Reshaping a nanobody against a bacterial STAS domain protein

The target, a bacterial STAS domain-containing protein: MENKNFTLNFKTSGTVTIVEFSGYLAAGVTERLVPEVESRLVQGCRNFLFDFRGVTMLESAAVAGILSTTEKIVDERQGYLAFCNLNDVSQRVLEMVGVFLYAGCFDTAEEAIAEMTD

The starting binder, a 125-residue nanobody: QVQLVESGGGVVQPGRSLRLSCAASGSTQNIFFMGWYRQAPGKQRELVASILVSDDYRNYADSVKGRFTISRDNSKNTMYLQMNSLKPEDTAVYYCYAFENIRILIDDPEDGIYWGQGTQVTVSS

Modelled complex:
């Protein structure tokens, strides 16, 4: 009931759509993330930054949704995706499932945005 | 506990094919993701291919796309890597891995990661 709370906050910096993840990322993440990213892709957004600074927990179902969204942005719509502020565990998990074969990884949002706007 | 056993490595000429197998045994019901890493002499381990168990979503390193195919046989708990059009650059020890579901990030992820012992692939004329 109350143990799997998360938030997704979408904002913009120039041409970059920033998705701020916070809290306990479980299956419900996929049901919010996929449609919201698809909506922005339809509107013509192509540069996405997934900011994990607020993430405390990460379940396999959330990882599956993130991987599906990565493929949609990068392979299907030929956009760009980067991640930032990953803790060691999140970075290891995403690396092992193959996310960084397609997406960039930066320490901070500032570094990622600078790379994405050049 | 999960144990992984690779097989199918060997010495082949460039342009030929090999099929690697990774048989999983033990408590396999919680495996979330499986895949292959390789390590060439003097290089770091690199991801070759991975497969998400629940829906067969597959990823490949750019260097092997179009040549390698990852697949699973759920009835045998066995993962395969079909390696076609092999090049000398594919020479490496190939390791299969399996990654268990992570419910809580407070656990060390190395506790949920299992590796095989590796199988040598040598592509040489």
């Amino acid at each position: 009931m109350e143990n799997k709370n998360f938030t997704l906050n979408f904002k913009t910096s120039g041409t970059v759509t920033i998705v701020e993840f916070s809290g306990y990322l479980a299956a419900g993440v996929t049901e919010r993330l996929v449609p919201e990213v698809e909506s922005r892709l339809v509107q013509g957004c192509r540069n996405f930054l997934f900011d994990f600074r607020g993430v405390t927990m990460l379940e396999s179902a959330a990882v599956a949704g993130i991987l599906s969204t990565t493929e949609k942005i990068v392979d299907e719509r030929q956009g760009y995706l980067a991640f930032c502020n990953l803790n060691d565990v999140s970075q290891r998990v995403l690396e092992m499932v193959g996310v960084f074969l397609y997406a960039g990884c930066f320490d901070t949002a500032e570094e990622a945005i600078a790379e994405m706007t050049d | 506990q999960v144990q992984l056993v690779e097989s199918g490595g060997g010495v082949v000429q460039p342009g030929r094919s090999l099929r690697l197998s990774c048989a999983a045994s033990g408590s396999t019901q919680n495996i979330f993701f499986m895949g292959w890493y390789r390590q060439a002499p003097g290089k770091q381990r690199e991801l070759v291919a991975s497969i998400l168990v629940s829906d067969d979503y597959r990823n490949y390193a750019d260097s092997v796309k179009g040549r390698f195919t990852i697949s699973r046989d759920n009835s045998k708990n066995t993962m395969y890597l079909q390696m076609n059009s092999l090049k000398p650059e594919d020479t490496a020890v190939y390791y299969c891995y399996a990654f268990e579901n992570i419910r809580i990030l407070i656990d060390d992820p190395e506790d949920g990661i299992y590796w095989g012992q590796g199988t040598q692939v040598t592509v040489s004329s």

The site on the target comprises a helical stretch from Ser60 to Glu71, the Thr56 to Glu59 loop before it, and a mostly helical region from Val89 to Tyr102. Much of it is hydrophobic, with charges at Glu59, Glu71, Arg92 and Glu95. Initially, the binder's CDR1 and CDR2 cover target Ser60 to Glu71 and Val97, while CDR3 reaches from target Met57 to Met96. Numbering is sequential along each chain and follows no antibody scheme.

All structures and effects described here come from computation, and none from experiment. Each design is made from, and compared with, the best so far, called the incumbent.

F99L/P109L is predicted to strengthen binding and becomes the incumbent. In CDR3, Phe99 lies against target Val93, whereas its leucine replacement meets Met96. Pro109 touches only target Val89, but Leu109 also reaches Arg92 and Val93. The longer side chain plausibly covers this greasy helical surface better, although either substitution could supply the gain.

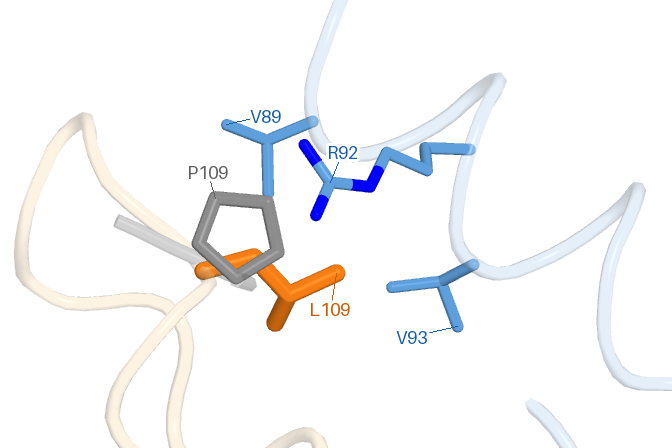
P109L beside target Val89, Arg92 and Val93, with the old side chain gray, the new one orange and target residues blue. Dashes in these pictures mark polar contacts in a single prediction; the text counts only contacts that most of the models share.

F33V, in CDR1, is computed to be favorable and is carried forward. Phe33 contacts target Leu67 and Val97, and valine keeps only Val97. However, binder Phe32 gains target Ala64, and framework Tyr37 now rests against target Glu95 and hydrogen-bonds to it. Removing a bulky ring may let the surrounding surface settle closer.

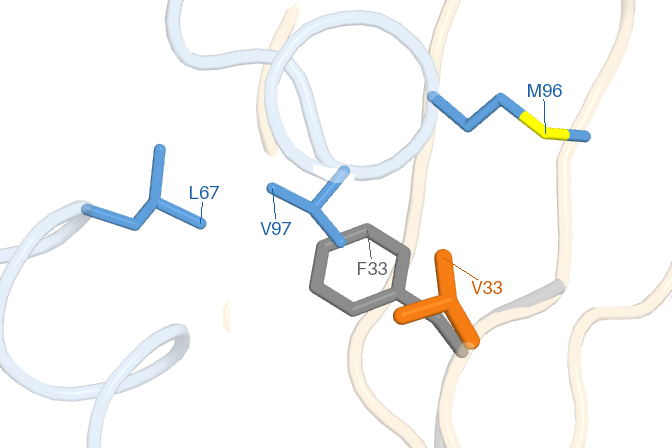
F33V with target Leu67, Met96 and Val97.

Y97R/I106R is predicted to be severely damaging and is discarded. Both CDR3 arginines keep their neighbors, target Met96 and Met57 respectively, but the hydrogen bond from binder Tyr97 to the Met96 backbone disappears. Binder Tyr37 also loses its packing against target Glu95. Charged groups are probably poor partners for these methionines.

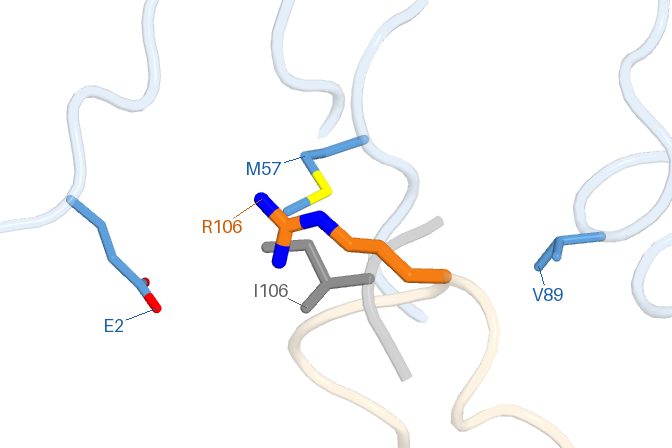
I106R with target Glu2, Met57 and Val89.

F32L/L109R is predicted to weaken binding greatly, so the incumbent stands. Binder Phe32 spans target Ser60, Val63, Ala64 and Val97, while leucine only grazes Ser60 and Val97. Arg109 gives up the hold on target Val89, Arg92 and Val93, perhaps repelled by Arg92. Two largely hydrophobic patches are uncovered at once.

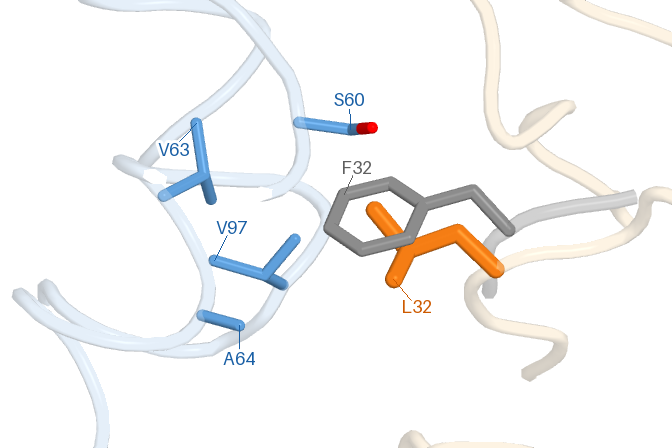
F32L with target Ser60, Val63, Ala64 and Val97.

F32G/R58K is computed to be highly unfavorable and is dropped. With no side chain, binder Gly32 makes no stable contact. In CDR2, Arg58 merely brushes target Tyr102 and lysine lets go of it. Binder Tyr37 leaves target Glu95 too. The missing ring is the likelier cause, since Arg58 has little contact to lose.

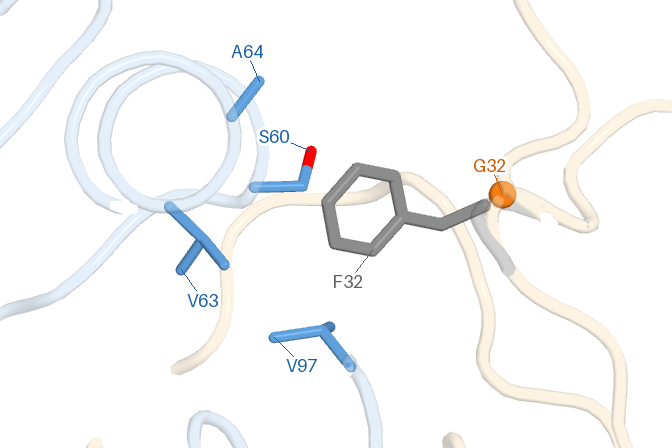
F32G with target Ser60, Val63, Ala64 and Val97.

L99F/R103K is predicted to be very damaging and is not kept. Binder Leu99 only skims target Val93 and Val97 in this incumbent, and the restored phenylalanine sits against Val93. In CDR3, Lys103 preserves arginine's salt bridge to target Glu2 but loses the packing on Glu59. These modest changes hardly explain the size of the drop, though binder Tyr37 again parts from target Glu95.

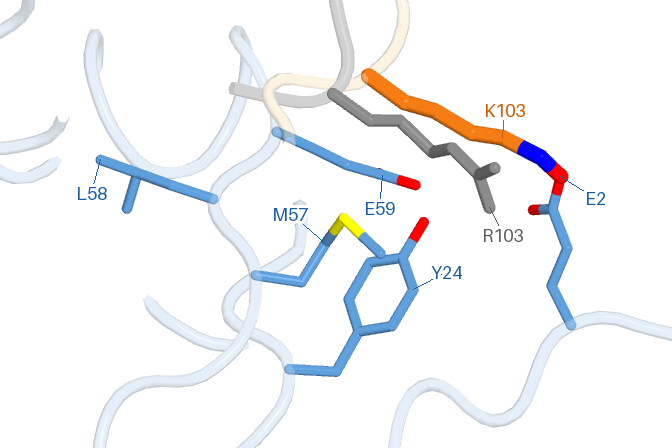
R103K with target Glu2, Tyr24, Met57, Leu58 and Glu59.

S50D/I106V is predicted to weaken binding sharply and is set aside. CDR2 Ser50 hydrogen-bonds to the backbone of target Val97, a bond that aspartate fails to make. A carboxylate cannot donate to a backbone carbonyl and is costly to bury among nonpolar residues. The shorter Val106 loses target Met57, while binder Phe32 and Tyr37 lose target Val97 and Glu95 respectively.

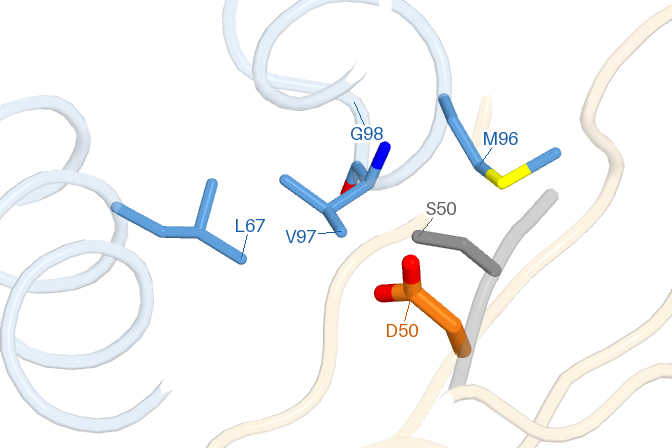
S50D with target Leu67, Met96, Val97 and Gly98.

I102F/L105G is predicted to be advantageous, making it the new incumbent. Binder Ile102 engages target Ser60 through a backbone hydrogen bond. Phenylalanine keeps that, adds a bond between the two backbones, and lies against target Glu59, Ser60, Val63 and Val93. Gly105 surrenders most of leucine's contact with target Val55 to Leu58. The ring may outweigh that loss, or glycine may help CDR3 bend into place; the design cannot separate the two.

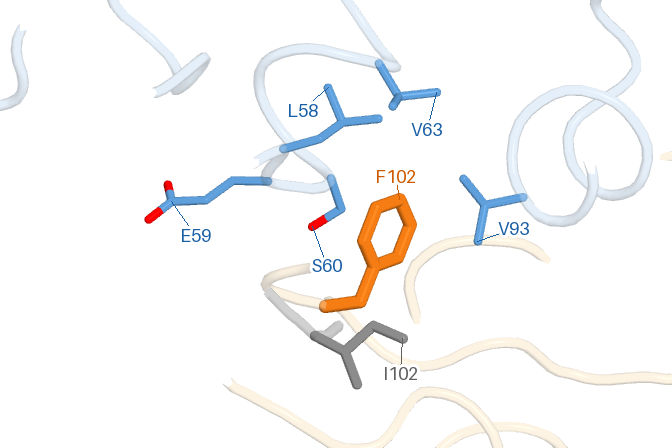
I102F with target Leu58, Glu59, Ser60, Val63 and Val93.

I104M/I106V is predicted to be tolerated, with no real gain, so the incumbent stays. CDR3 Met104 retains the backbone hydrogen bond to target Leu58 and the packing on Leu58 and Val89, trading Ser90 and Val93 for Met57. Val106 only just reaches target Met57. Its acceptance here suggests that aspartate was the main problem in S50D/I106V.

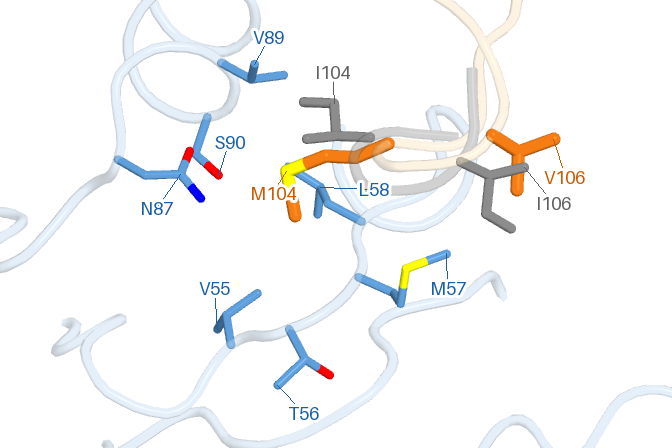
I104M/I106V with the target's Val55 to Leu58 stretch, Asn87, Val89 and Ser90.

R103I is computed to be neutral and is not adopted. Like arginine, the binder's isoleucine rests on target Glu59, and it adds Tyr24. A positive charge therefore seems unnecessary here, despite the acidic neighbor.

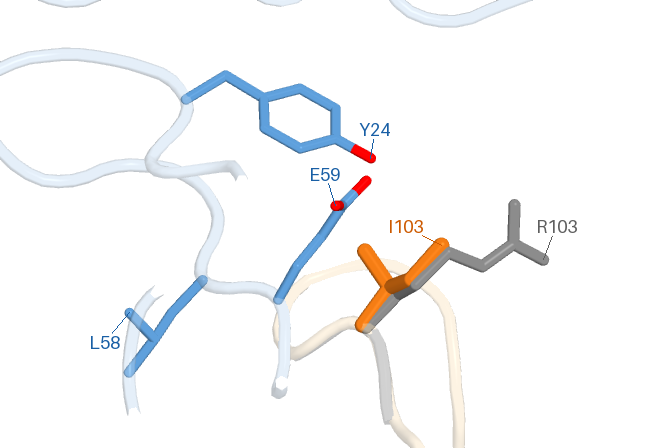
R103I with target Tyr24, Leu58 and Glu59.

Y57H/F102Q is predicted to leave binding about the same, and the incumbent is retained. In CDR2, His57 loses tyrosine's contact with target Leu67 but stays against Glu71 and hydrogen-bonds to it. Gln102 loses the ring's packing while keeping both backbone bonds to target Ser60. Those bonds may matter more than the ring, although binder Phe32, Val33 and Leu109 gain contacts that could compensate.

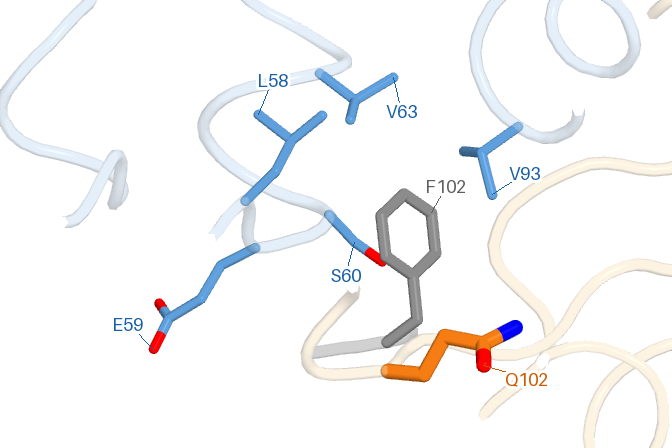
F102Q with target Leu58, Glu59, Ser60, Val63 and Val93.

F32L/L109W is computed to be strongly unfavorable and is rejected. Binder Trp109 keeps target Val89 and Val93 and adds Arg92, so that patch stays covered. Leu32, however, holds target Ser60 without Ala64 or Val97, and binder Tyr37 and Leu52 lose target Glu95 and Ala64 respectively. Suspicion again falls on position 32, though tryptophan's bulk could also shift the binder.

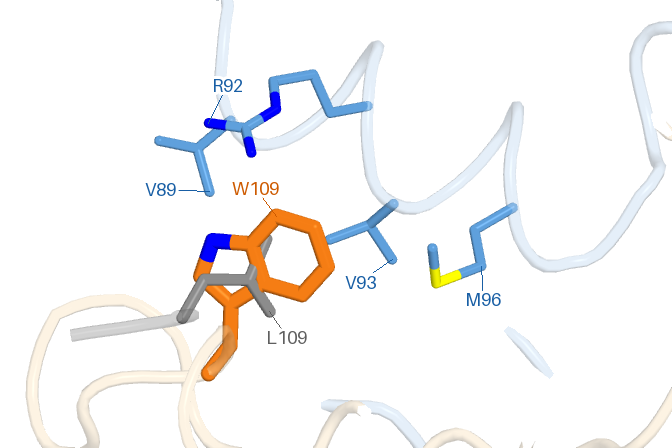
L109W with target Val89, Arg92, Val93 and Met96.

V33Q/N59Q is predicted to weaken binding and goes no further. Both binder glutamines hydrogen-bond to the backbone of target Val97. In exchange, CDR2 position 59 gives up asparagine's packing on target Leu67 and its hydrogen bond to Tyr102, while binder Phe32 leaves target Val97 and Tyr37 leaves Glu95. New hydrogen bonds need not help if longer side chains displace a better arrangement.

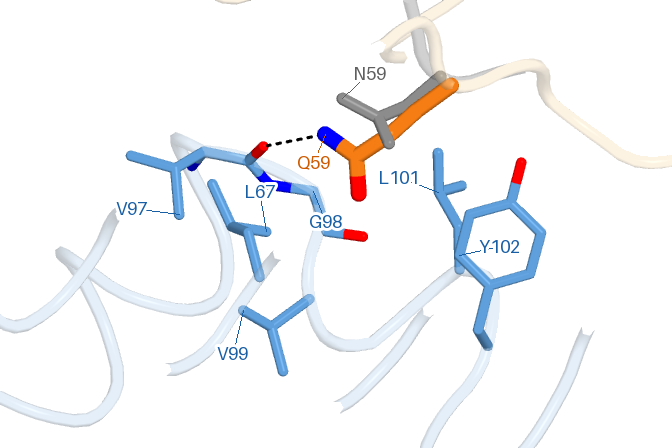
N59Q with target Leu67, Val97, Gly98, Val99, Leu101 and Tyr102.

F32L/S50Q is predicted to be severely damaging and is discarded. The modelled complex is too uncertain for any new contacts to be read. The design removes both the binder's Phe32 ring and the small Ser50 hydroxyl that bonds to target Val97, and glutamine may simply be too long for that space.

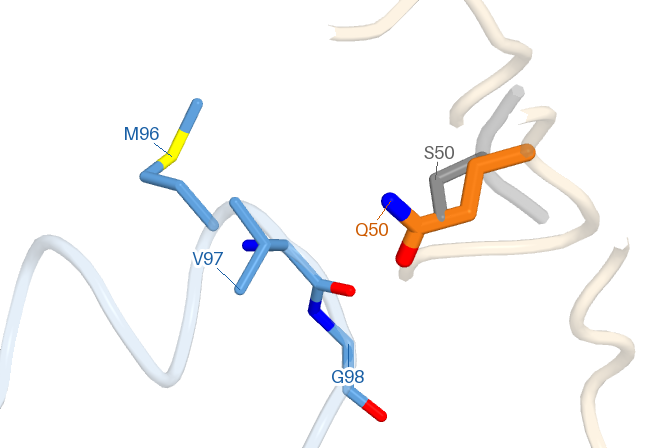
S50Q with target Met96, Val97 and Gly98.

I104V is predicted to be tolerated but does not displace the incumbent. The binder's valine keeps the backbone bond to target Leu58 and the packing on Leu58, Val89 and Val93, losing only Ser90. Isoleucine's extra carbon appears dispensable.

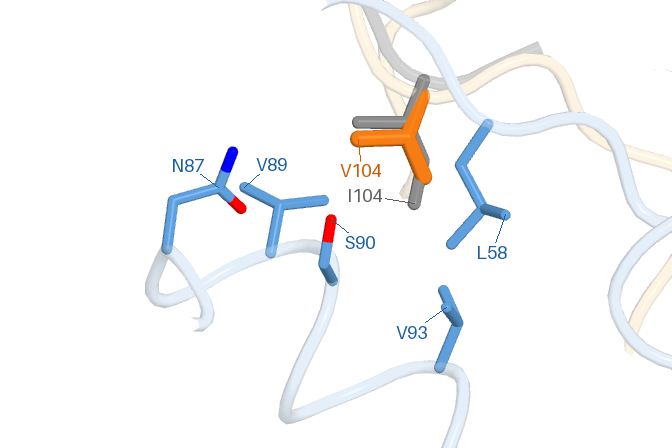
I104V with target Leu58, Asn87, Val89, Ser90 and Val93.

R58H/I104F is computed to be unfavorable and is not carried forward. Binder His58 brushes target Tyr102 just as arginine does. Phe104 abandons target Leu58, Val89, Ser90 and Val93 for Glu2 and Lys4, breaking the backbone bond to Leu58, and binder Ile106 loses target Met57. A niche that accepts isoleucine, valine and methionine is probably too tight for a rigid ring.

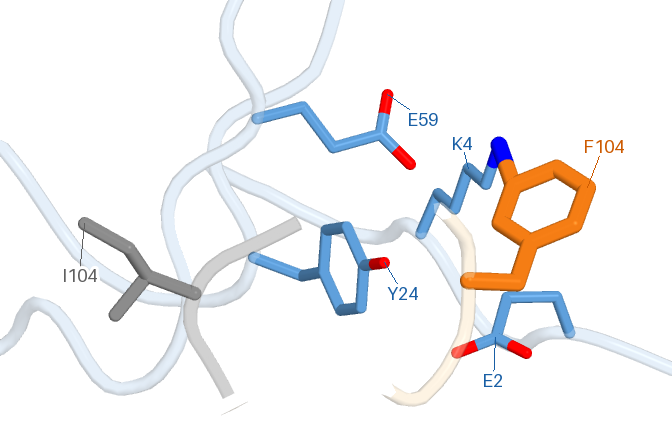
I104F, with the old binder laid onto the new pose, and target Glu2, Lys4, Tyr24 and Glu59.

N59F/F102I is predicted to weaken binding substantially, leaving the incumbent in place. Binder Phe59 touches target Leu67, Gly98 and Tyr102 but cannot hydrogen-bond to Tyr102. Ile102 only grazes target Leu58 to Ser60 and loses both backbone bonds, and binder Tyr37 detaches from target Glu95. Isoleucine made one such bond in earlier incumbents, so its behavior here probably depends on the surrounding changes.

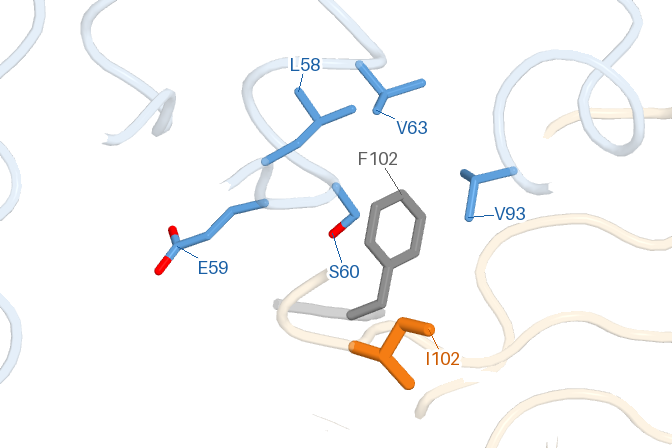
F102I with target Leu58, Glu59, Ser60, Val63 and Val93.

Y97W/R103K is computed to be very unfavorable and is dropped. Binder Trp97 still lies on target Met96 but loses the bond to its backbone, as arginine did. Lys103 keeps target Glu59, while binder Tyr37 and Leu52 lose target Glu95 and Ala64 respectively. The missing tyrosine hydroxyl is a plausible cause, but lysine cannot be cleared, since both designs containing Lys103 fare badly.

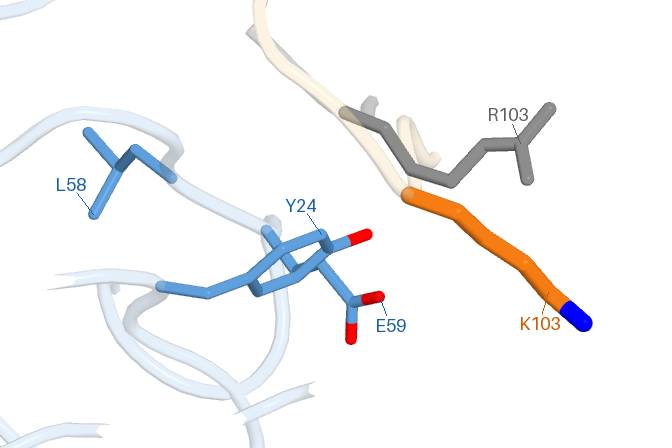
R103K with target Tyr24, Leu58 and Glu59.

The best design overall carries F33V/F99L/I102F/L105G/P109L. It is predicted to bind far more strongly than the starting nanobody, and its interface is modelled with confidence.

Its sequence: QVQLVESGGGVVQPGRSLRLSCAASGSTQNIFVMGWYRQAPGKQRELVASILVSDDYRNYADSVKGRFTISRDNSKNTMYLQMNSLKPEDTAVYYCYALENFRIGIDDLEDGIYWGQGTQVTVSS

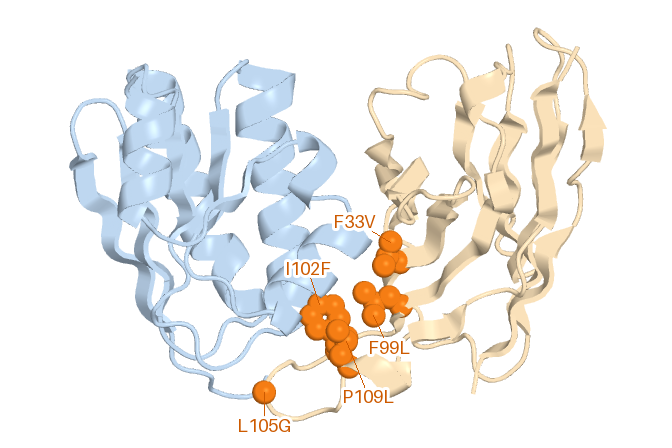
The whole final complex, with the target pale blue, the binder pale orange and the side chains that differ from the start as orange spheres.

The predictions favor a binder that combines well-fitted hydrophobic side chains with hydrogen bonds to the target's backbone, though paired substitutions leave many individual roles inferred. Phenylalanine at binder position 32 covers target Ser60, Ala64 and Val97, and its neighbor at 33 does better as valine than as phenylalanine. Leucine at 109 and a medium-sized, nonaromatic hydrophobic residue at 104 suit target Val89 and Val93. Binder Ser50 and Tyr97 bond to the backbones of target Val97 and Met96, and the CDR3 backbone at 102 and 104 bonds to target Ser60 and Leu58. Binder Asn59, Tyr37 and Glu110 provide polar partners for target Tyr102, Glu95 and Arg92.

There is some latitude at binder positions 57, 102, 103 and 106, where histidine, glutamine, isoleucine and valine respectively appear in tolerated designs. The predictions argue against shrinking Phe32, replacing Ser50 or Tyr97, enlarging Asn59, placing a ring at 104, or introducing charge against the hydrophobic patches. They also favor keeping binder Tyr37 on target Glu95, a contact that weakens or vanishes in most of the unfavorable designs even though Tyr37 itself is never substituted.